Student: The residue that catches my eye on this target is the serine in its Asp-Ser-Leu stretch, because in carrier proteins of this family that serine holds the phosphopantetheine arm. Here are the sequences.
Target, a phosphopantetheine-binding protein from Kitasatospora purpeofusca: MTETAATDTATATTAPVAPPWDATFEQLVREAVGQFPDGNELTMDLDFRSAGLDSLAVIELLTLVEETYGVVLPDELLTFETFATPGTLWATISGLTPEGH
Starting binder, a three-helix minibinder: RNRRRRRRLRKFFDRLRRRGKSLRELERLYRRVRKLFKRWFEEIEKLLKKGKISKEEAEELFDEMEEIEEEFKEFVEEERRKSSQ

The predicted pose of the binder on its target:
Amino acid sequence: MTETAATDTATATTAPVAPPWDATFEQLVREAVGQFPDGNELTMDLDFRSAGLDSLAVIELLTLVEETYGVVLPDELLTFETFATPGTLWATISGLTPEGH
Amino acid sequence: RNRRRRRRLRKFFDRLRRRGKSLRELERLYRRVRKLFKRWFEEIEKLLKKGKISKEEAEELFDEMEEIEEEFKEFVEEERRKSSQ
């Protein structure tokens, strides 16, 4: 008799997804948010405001990002959207660096 | 309350001093902060009208931004006095 092939039960395995940014960016953001322990993943769509990024932290991030990556955010990118999530911030930085497309 | 924010502001200003930012760089940064906060103020008001943010949360953010702008202005003016002797 044929045996059933249902022995692979649905133990859900979640593989960690590598972020598009480097460890330096991750450290800058974690310090600015301040409430983000190492056990929690910094995801691309994390809502910075809900995670505790306040107005001073935004200014801190701006200065640190510009110093760290050697960029100057143009005035049109100083927006609520740029500082909404790690994904939007990293996309902004990547678009300004020499290694951008 | 405000004690944590003031402590963080002092650390931030000390960092700017340690980095050797020129008066011109500090004045430019202050102007960029004002522009950013003006845009944030407008966006927060839109969210409040749409009911996407509470009145209490909006007022906290407004108070925060006003305090930071005032402290930053004072910081830049103090650095300016040092520069001009």
């Amino acid at each position: 008799m044929t045996e059933t092939a249902a022995t692979d039960t649905a133990t859900a395995t979640t593989a960690p997804v590598a972020p598009p940014w480097d460890a330096t960016f991750e450290q800058l953001v974690r310090e600015a948010v301040g409430q983000f322990p190492d056990g929690n993943e910094l995801t691309m769509d994390l809502d910075f405001r809900s995670a505790g990024l306040d107005s001073l932290a935004v200014i801190e991030l701006l200065t640190l990002v510009e110093e760290t990556y050697g960029v100057v955010l143009p005035d049109e990118l100083l927006t609520f959207e740029t500082f909404a999530t790690p994904g939007t911030l990293w996309a902004t930085i990547s678009g300004l660096t020499p290694e951008g497309h | 309350r405000n004690r944590r924010r003031r402590r963080r502001l002092r650390k931030f200003f000390d960092r700017l001093r340690r980095r050797g930012k020129s008066l011109r760089e500090l004045e430019r940064l202050y102007r960029r902060v004002r522009k950013l906060f003006k845009r944030w103020f407008e966006e927060i008001e839109k969210l409040l009208k749409k009911g996407k943010i509470s009145k209490e949360e909006a007022e906290e953010l407004f108070d925060e931004m006003e305090e930071i702008e005032e402290e930053f202005k004072e910081f830049v003016e103090e650095e300016r006095r040092k520069s001009s002797q």
What surrounds that serine, and how far can I trust what is said about it?

Tutor: It is S55. Around it the target offers greasy residues such as L56, V58, I59, L78, F80 and F83, and acidic ones such as D54, E60, E66, E67 and D75. Structures and binding effects here are all computed predictions, not measurements, so whether any of these designs really binds is unknown.

Student: Begin with R32W/K35Y, both on binder helix 2. R32 forms a salt bridge with target E66, hydrogen-bonds to the backbone of L73 and rests on L78; K35 pairs with D75. Could this mutant cost the binder some of its grip?

Tutor: Yes, the predicted grip loosens, so the starting design remains the baseline. W32 lies against L62, E66 and L78, while Y35 only grazes D75 and L78. Two positive charges facing acids are gone, which probably hurts, though the pair can't be separated.

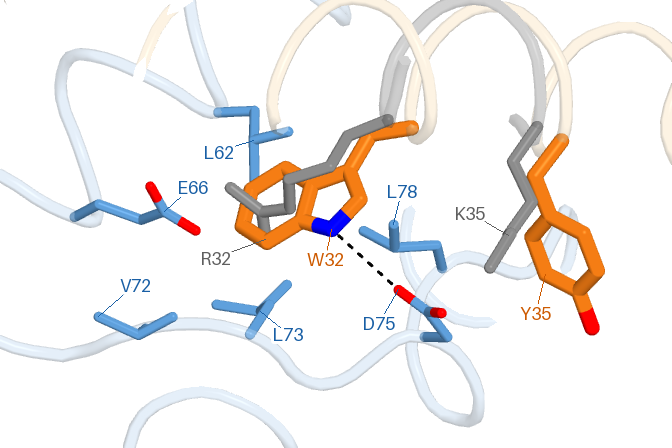
Binder substitutions R32W and K35Y near target residues L62, E66, L73, D75 and L78, with the old side chains gray, the new ones orange and the target blue. The close-ups each come from a single predicted structure, whose polar contacts are dashed; the description keeps to bonds found in a majority of the models.

Student: Next is F12K/R32K. F12, on helix 1, sits against I59, E60 and T63; R32 has the contacts just described. Is this mutant a stronger binder?

Tutor: No, it is predicted to be weaker, and the baseline stands. K12 pairs with E60 but leaves I59 and T63. K32 keeps its salt bridge with E66 yet loses the hydrogen bond to L73's backbone. Either loss could contribute; charge alone doesn't seem to make up for them.

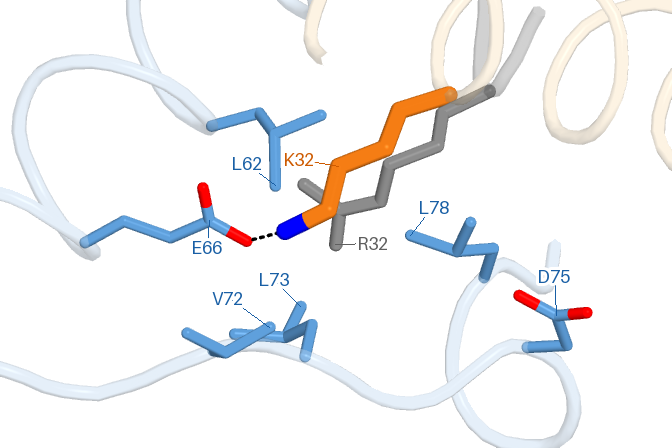
Binder substitution R32K beside target residues L62, E66, L73 and L78.

Student: What about R80K, on helix 3, where the arginine has no steady target contact? How is the thermodynamic favourability of binding affected?

Tutor: It is predicted to be unaffected, and the baseline is kept. K80 doesn't reach the target either, and it carries the same positive charge. L47 loses its contact with F80, with no visible penalty.

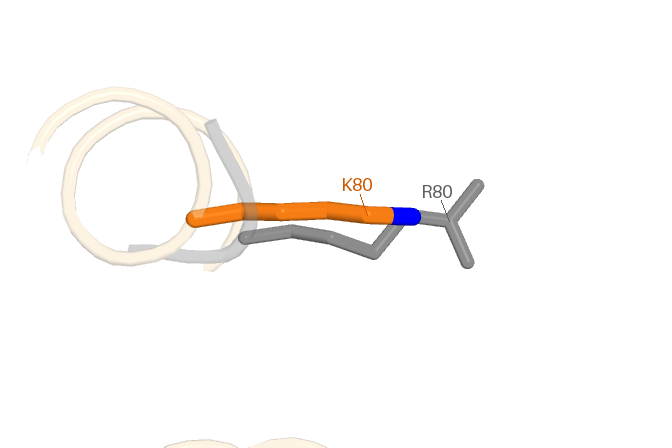
Binder substitution R80K, with no target residue close enough to be drawn.

Student: Now R39S, on helix 2. The arginine hydrogen-bonds to the backbone of D75 and L78. Tell me if shortening it compromises binding.

Tutor: It doesn't; the model expects stronger binding, and R39S enters the baseline. S39 sits against T79 and hydrogen-bonds to the backbone of F80. A small polar side chain may simply suit this spot better than a long charged one, since nothing else is changed.

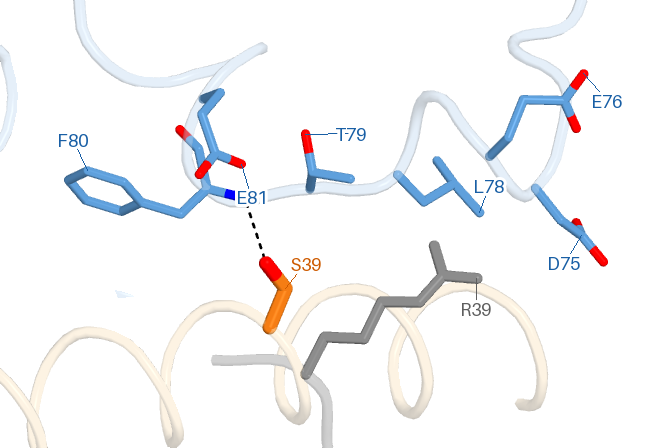
Binder substitution R39S near target residues D75, L78, T79 and F80.

Student: On that new baseline, take R8F/R32K/E64L. R8, on helix 1, bridges D54 and E60 and lies on L56. R32 is as before. E64, on helix 3, touches and hydrogen-bonds S55, but has D54's like charge nearby. I hope you don't mind my asking, but does this reduce how well the binder holds on?

Tutor: Yes, the predicted hold is reduced, and the baseline is unchanged. F8 keeps L56 but loses both acids; K32 keeps E66 but not L73's backbone; L64 still touches S55 without the hydrogen bond. Lost polar pairing is a likely cause, but no single substitution can be blamed.

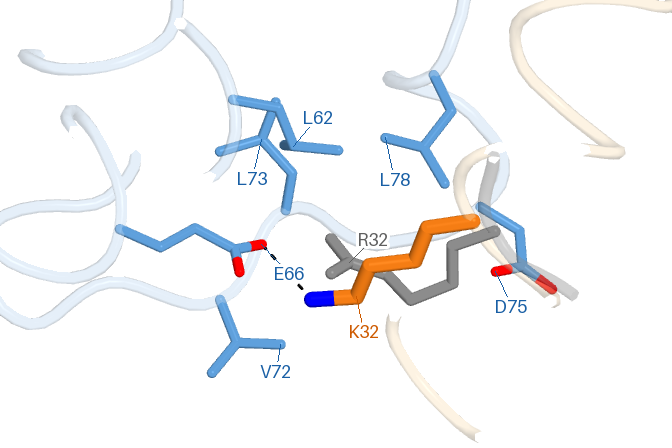
Binder substitution R32K beside target residues L62, E66, L73, D75 and L78.

Student: Then R5V/R15F/K35M. R5 and R15, on helix 1, make only light contact, with L56 and with E60, T63 and L64 respectively. K35 lies along D75 and L78. Could this mutant cost the binder some of its grip?

Tutor: No, the grip is predicted to stay as before, and so does the baseline. V5 still just brushes L56, F15 settles on L64, and M35 stays by D75. L29 loses T63 and E64 loses S55, so small gains and losses may balance.

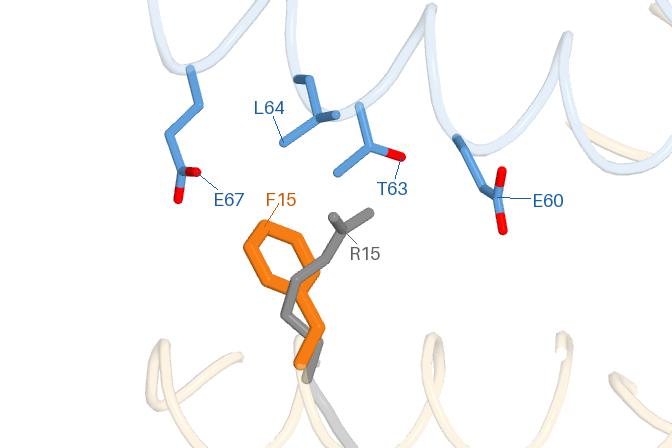
Binder substitution R15F near target residues E60, T63, L64 and E67.

Student: Consider L29T/K35R/E43L, all on helix 2. L29 covers T63, K35 lies along D75 and L78, and E43 rests on F80 with E81's like charge close by. Is this mutant a stronger binder?

Tutor: No, it's a weaker binder by prediction, and the baseline holds. T29 hardly reaches T63, R35 gains a salt bridge with D75, and L43 remains on F80. The contacts don't really explain the drop: the fading touch at T63 is the visible loss, yet the previous mutant lost it too without harm.

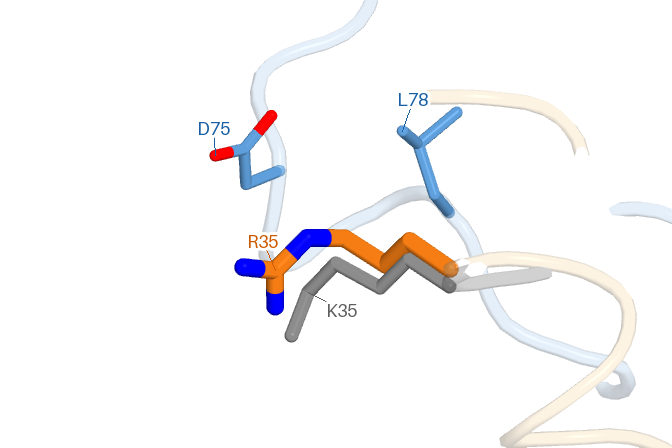
Binder substitution K35R beside target residues D75 and L78.

Student: Now K35Q/L47A/E64R. K35 and E64 have the contacts already described, and L47, on helix 2, just brushes R49. How is the thermodynamic favourability of binding affected?

Tutor: It is predicted to be unaffected, and the baseline stays. Q35 keeps L78 but leaves D75, A47 touches nothing, and R64 barely meets S55. R64 does remove the like charge near D54, which may offset the lost hydrogen bond.

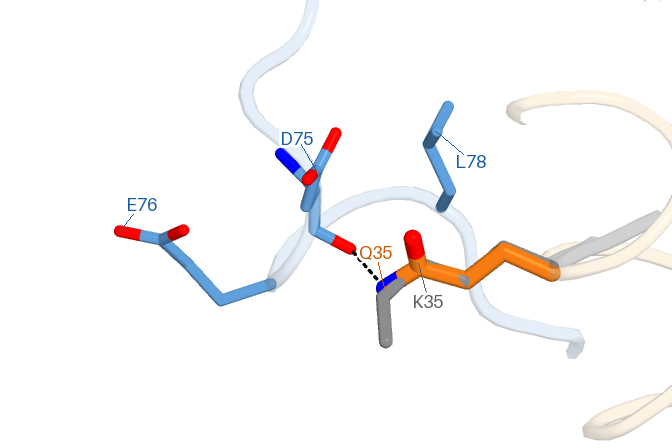
Binder substitution K35Q near target residues D75, E76 and L78.

Student: Next, W40F/Q85L. W40, on helix 2, packs against V58 and F80; Q85, at the chain's end, touches nothing. Tell me if this compromises binding.

Tutor: It doesn't; the prediction is stronger binding, and both substitutions join the baseline. F40 keeps V58 and F80 and adds F83, while L85 still makes no steady contact. The smaller aromatic ring probably fits this greasy patch better, though the two changes aren't tested apart.

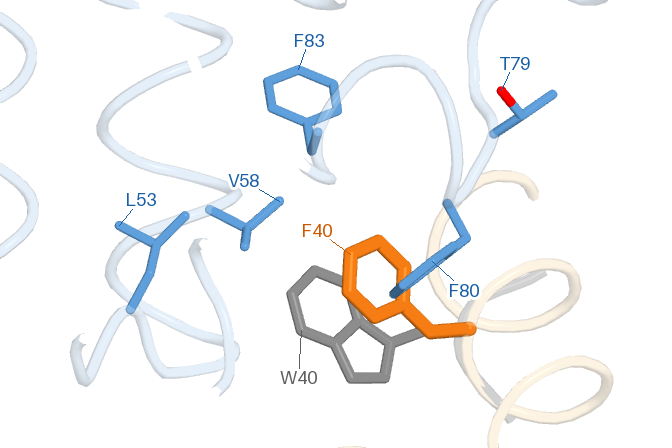
Binder substitution W40F among target residues V58, T79, F80 and F83.

Student: From there, R4H/S39E/I68V. R4, on helix 1, is contact-free. S39 touches T79 and hydrogen-bonds to F80's backbone, and I68, on helix 3, covers S55 and L56. I hope you don't mind my asking, but does this reduce the binder's hold?

Tutor: Yes, the hold is predicted to be reduced, and the baseline is retained. H4 stays contact-free, E39 keeps T79 but loses the hydrogen bond, and V68 only skims S55, L56 and I59. The longer, charged E39 and the smaller V68 are both suspects.

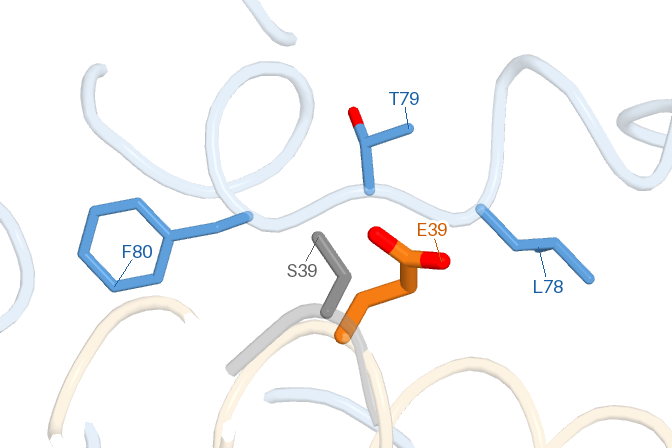
Binder substitution S39E near target residues L78, T79 and F80.

Student: Try R8Q/F12I/R15K, all on helix 1. R8 bridges D54 and E60 over L56, F12 covers I59, E60 and T63, and R15 skims E60. Could this mutant cost the binder some of its grip?

Tutor: Yes, the predicted grip loosens by a large margin, and the baseline stands. Q8 holds only L56, and I12 moves onto L56, leaving its former partners. K15 gains a salt bridge with E60. Losing R8's charge and F12's aromatic ring together probably outweighs that gain.

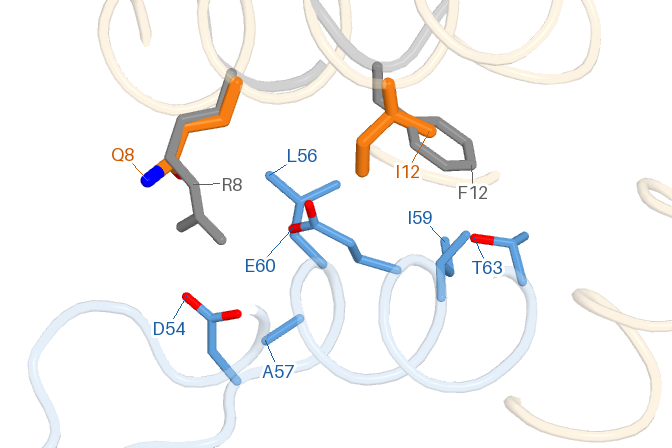
Binder substitutions R8Q and F12I near target residues D54, L56, I59, E60 and T63.

Student: A single substitution now: L36A. L36, on helix 2, lies among V58, L78, T79 and F83. Is this mutant a stronger binder?

Tutor: No, it is predicted to be a far weaker binder, so the baseline keeps L36. A36 scarcely meets L78, and neighbouring S39 loses T79 and F80's backbone. R32 gains contacts with L62 and D75, but alanine is likely too small to fill the greasy pocket.

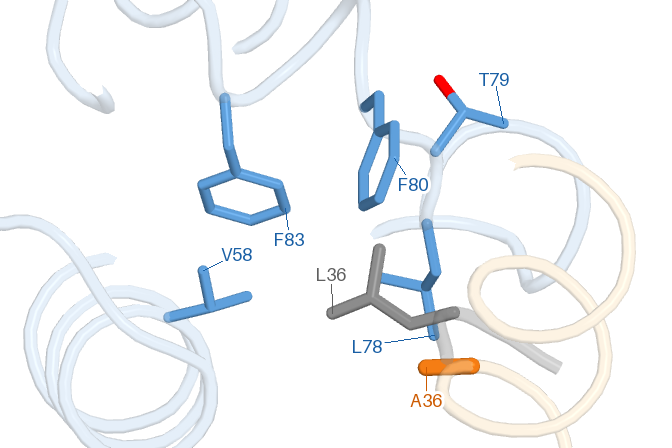
Binder substitution L36A among target residues V58, L78, T79, F80 and F83.

Student: Then K21Y/E43Q/L47E. K21, in the loop after helix 1, bridges E67; E43 rests on F80; L47 just brushes R49. How is the thermodynamic favourability of binding affected?

Tutor: It goes up, by prediction, and all three substitutions enter the baseline. Y21 hydrogen-bonds E67, Q43 stays on F80, and E47 forms a salt bridge with R49. That new pairing of opposite charges is a plausible contributor, but the three arrive together.

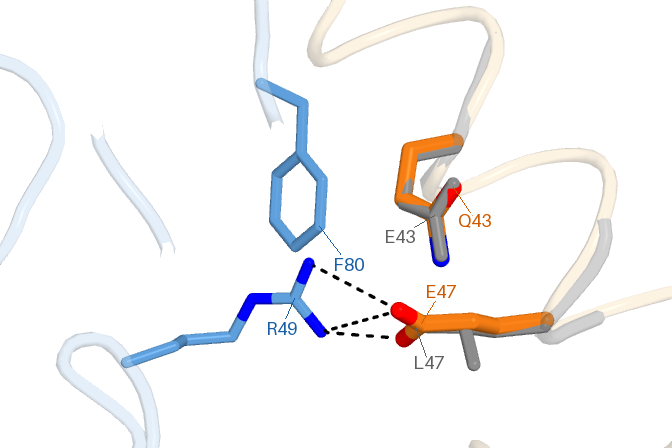
Binder substitutions E43Q and L47E near target residues R49 and F80.

Student: On this baseline, F37Q/Q43Y/E47G, all on helix 2. F37 packs against S55 and I59, Q43 sits on F80, and E47 bridges R49. Tell me if this compromises binding.

Tutor: Yes, binding is predicted to be badly compromised, and the baseline is kept. Q37 hydrogen-bonds S55 but leaves I59, Y43 covers R49 and F80, and G47 touches nothing. F40 also loses F83. Lost greasy contact and lost charge pairing may both matter.

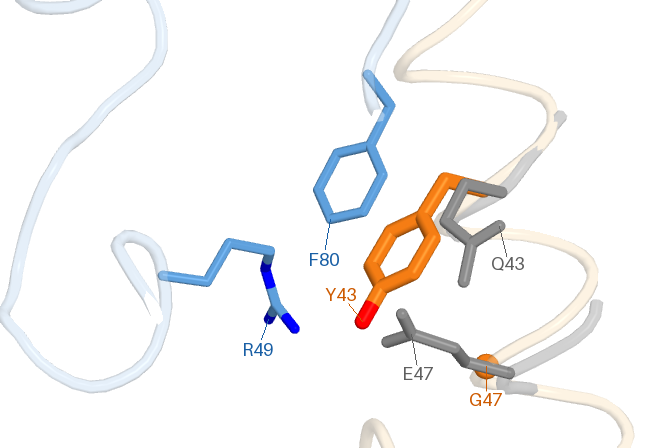
Binder substitutions Q43Y and E47G near target residues R49 and F80.

Student: What of R8E/F37I? R8 bridges D54 and E60 over L56, and F37 packs against S55 and I59. I hope you don't mind my asking, but does this reduce how well the binder holds on?

Tutor: Yes, the predicted hold is reduced, and the baseline remains. E8 only grazes L56, and I37 reaches nothing. R15 turns to E60, giving up T63, L64 and E67. A negative charge beside D54 and E60 is probably unfavourable, but F37I may share the blame.

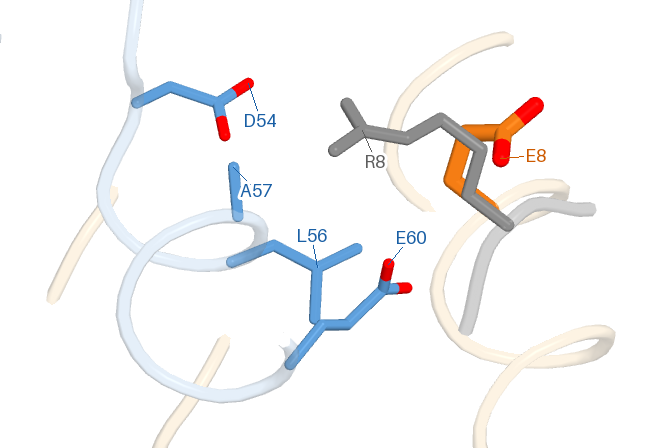
Binder substitution R8E near target residues D54, L56 and E60.

Student: Now R15Q alone. R15 hydrogen-bonds T63, lies on L64 and bridges E67. Could this substitution cost the binder some of its grip?

Tutor: No, the grip is predicted to stay as before, and the baseline keeps R15. Q15 makes no steady contact, but R19 picks up a hydrogen bond to T63 and F12 reaches L56. Those neighbours may compensate.

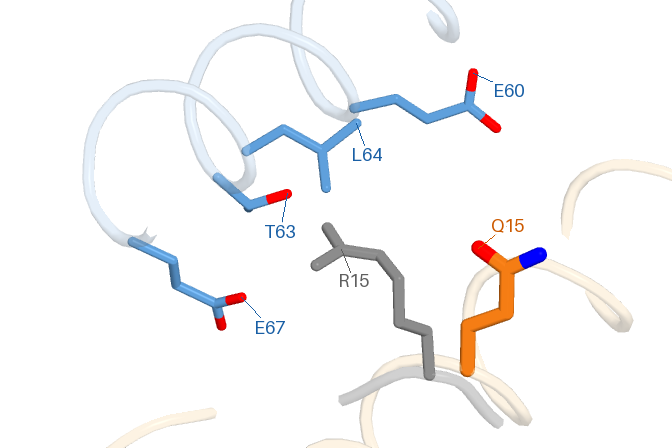
Binder substitution R15Q near target residues E60, T63, L64 and E67.

Student: Next, R19Q/F72L. R19, on helix 1, lies on E67 and bridges it; F72, on helix 3, touches I59. Is this mutant a stronger binder?

Tutor: No, it is predicted to bind about as well, and the baseline is unchanged. Q19 still lies on E67 without the salt bridge, and L72 touches nothing. Y21 now packs against E67, which may cover part of the loss.

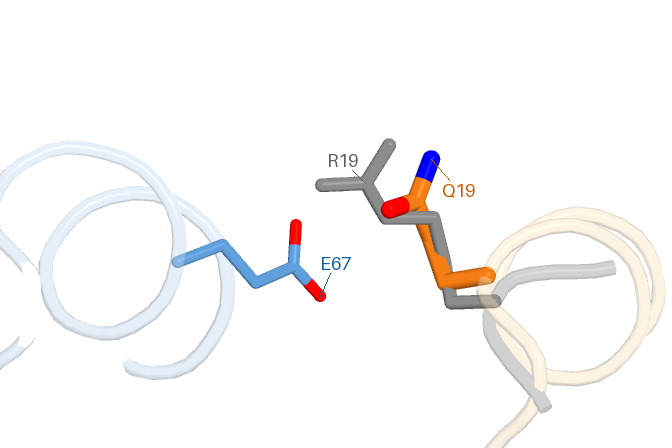
Binder substitution R19Q beside target residue E67.

Student: Then S39V/F40W/F72Y. S39 touches T79 and hydrogen-bonds to F80's backbone, F40 packs on V58, F80 and F83, and F72 touches I59. How is the thermodynamic favourability of binding affected?

Tutor: It goes down sharply, by prediction, and the baseline stays. V39 covers T79 and F80 but can't replace the hydrogen bond. W40 reaches R49 and loses F83; Y72 touches nothing. The larger ring and the lost polar group are likely suspects, not separable here.

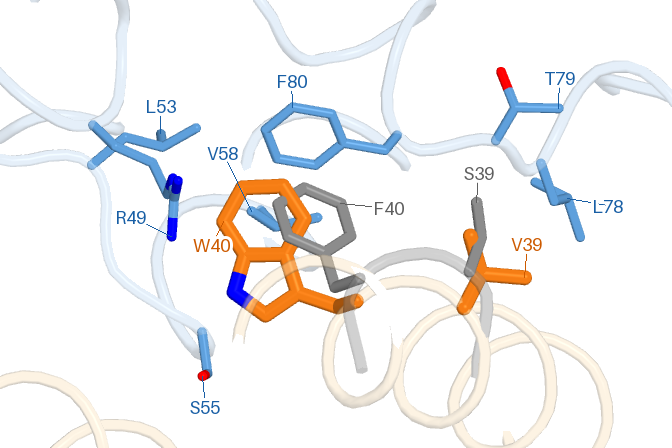
Binder substitutions S39V and F40W near target residues R49, V58, L78, T79 and F80.

Student: And R15H/R28W/L36F? R15 contacts T63, L64 and E67, R28 on helix 2 brushes V72, and L36 lies among V58, L78, T79 and F83. Tell me if this compromises binding.

Tutor: Yes, binding is predicted to be compromised, and the baseline holds. H15 barely meets L64 and E67, W28 packs on V72, and F36 keeps L36's partners and adds L62. Yet F40 loses F83, so the bulkier ring at 36 may crowd its neighbour.

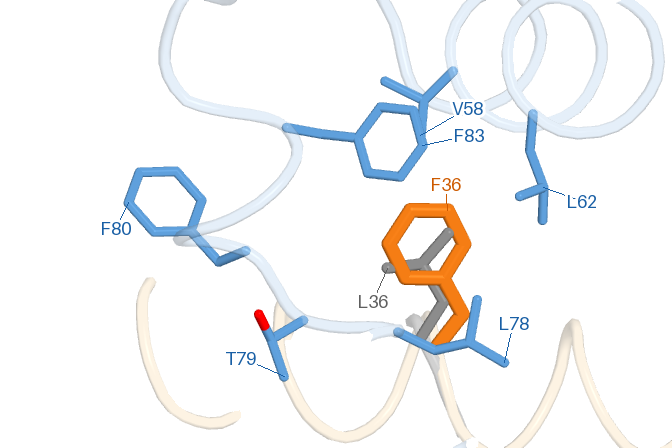
Binder substitution L36F among target residues V58, L62, L78, T79 and F83.

Student: So which design is the best overall?

Tutor: The last baseline, carrying K21Y, R39S, W40F, E43Q, L47E and Q85L. It is predicted to bind far more strongly than the starting design.
Final binder: RNRRRRRRLRKFFDRLRRRGYSLRELERLYRRVRKLFKSFFEQIEKELKKGKISKEEAEELFDEMEEIEEEFKEFVEEERRKSSL

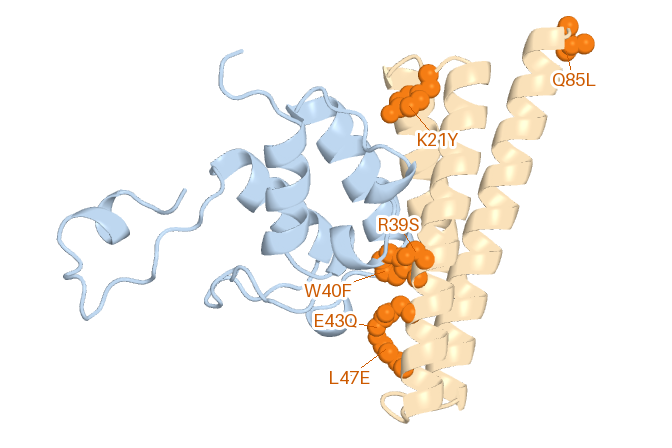
The whole final complex, with the target pale blue, the binder pale orange and the side chains that differ from the start as orange spheres.

Student: What, then, does this target want from a binder?

Tutor: The predictions favor a greasy core on helix 2. Position 36 gives the clearest lesson: leucine suits V58, L78, T79 and F83, and alanine is far too small; phenylalanine also fares worse, though in company. At 40, phenylalanine looks better than tryptophan, with F83 as the contact to keep. F37 and F12 are best left aromatic, since every mutant replacing either one weakens, always alongside other changes.

Position 39 favors a small polar side chain: serine beats arginine on its own, while glutamate and valine appear only in weaker mutants. Around the core, match charges. Keep arginine at 8 for D54 and E60, and at 32 for E66 and L73's backbone; lysine at 32 keeps the charge but always appears in weaker mutants. Glutamate at 47 to meet R49 is promising, not isolated.

Other places are forgiving. R15Q alone changes nothing, and 19, 35, 64 and 72 each tolerate at least one replacement. Avoid negative charge near D54 and E60, gaps beside L78 and F83, and oversized rings that cost the contact with F83.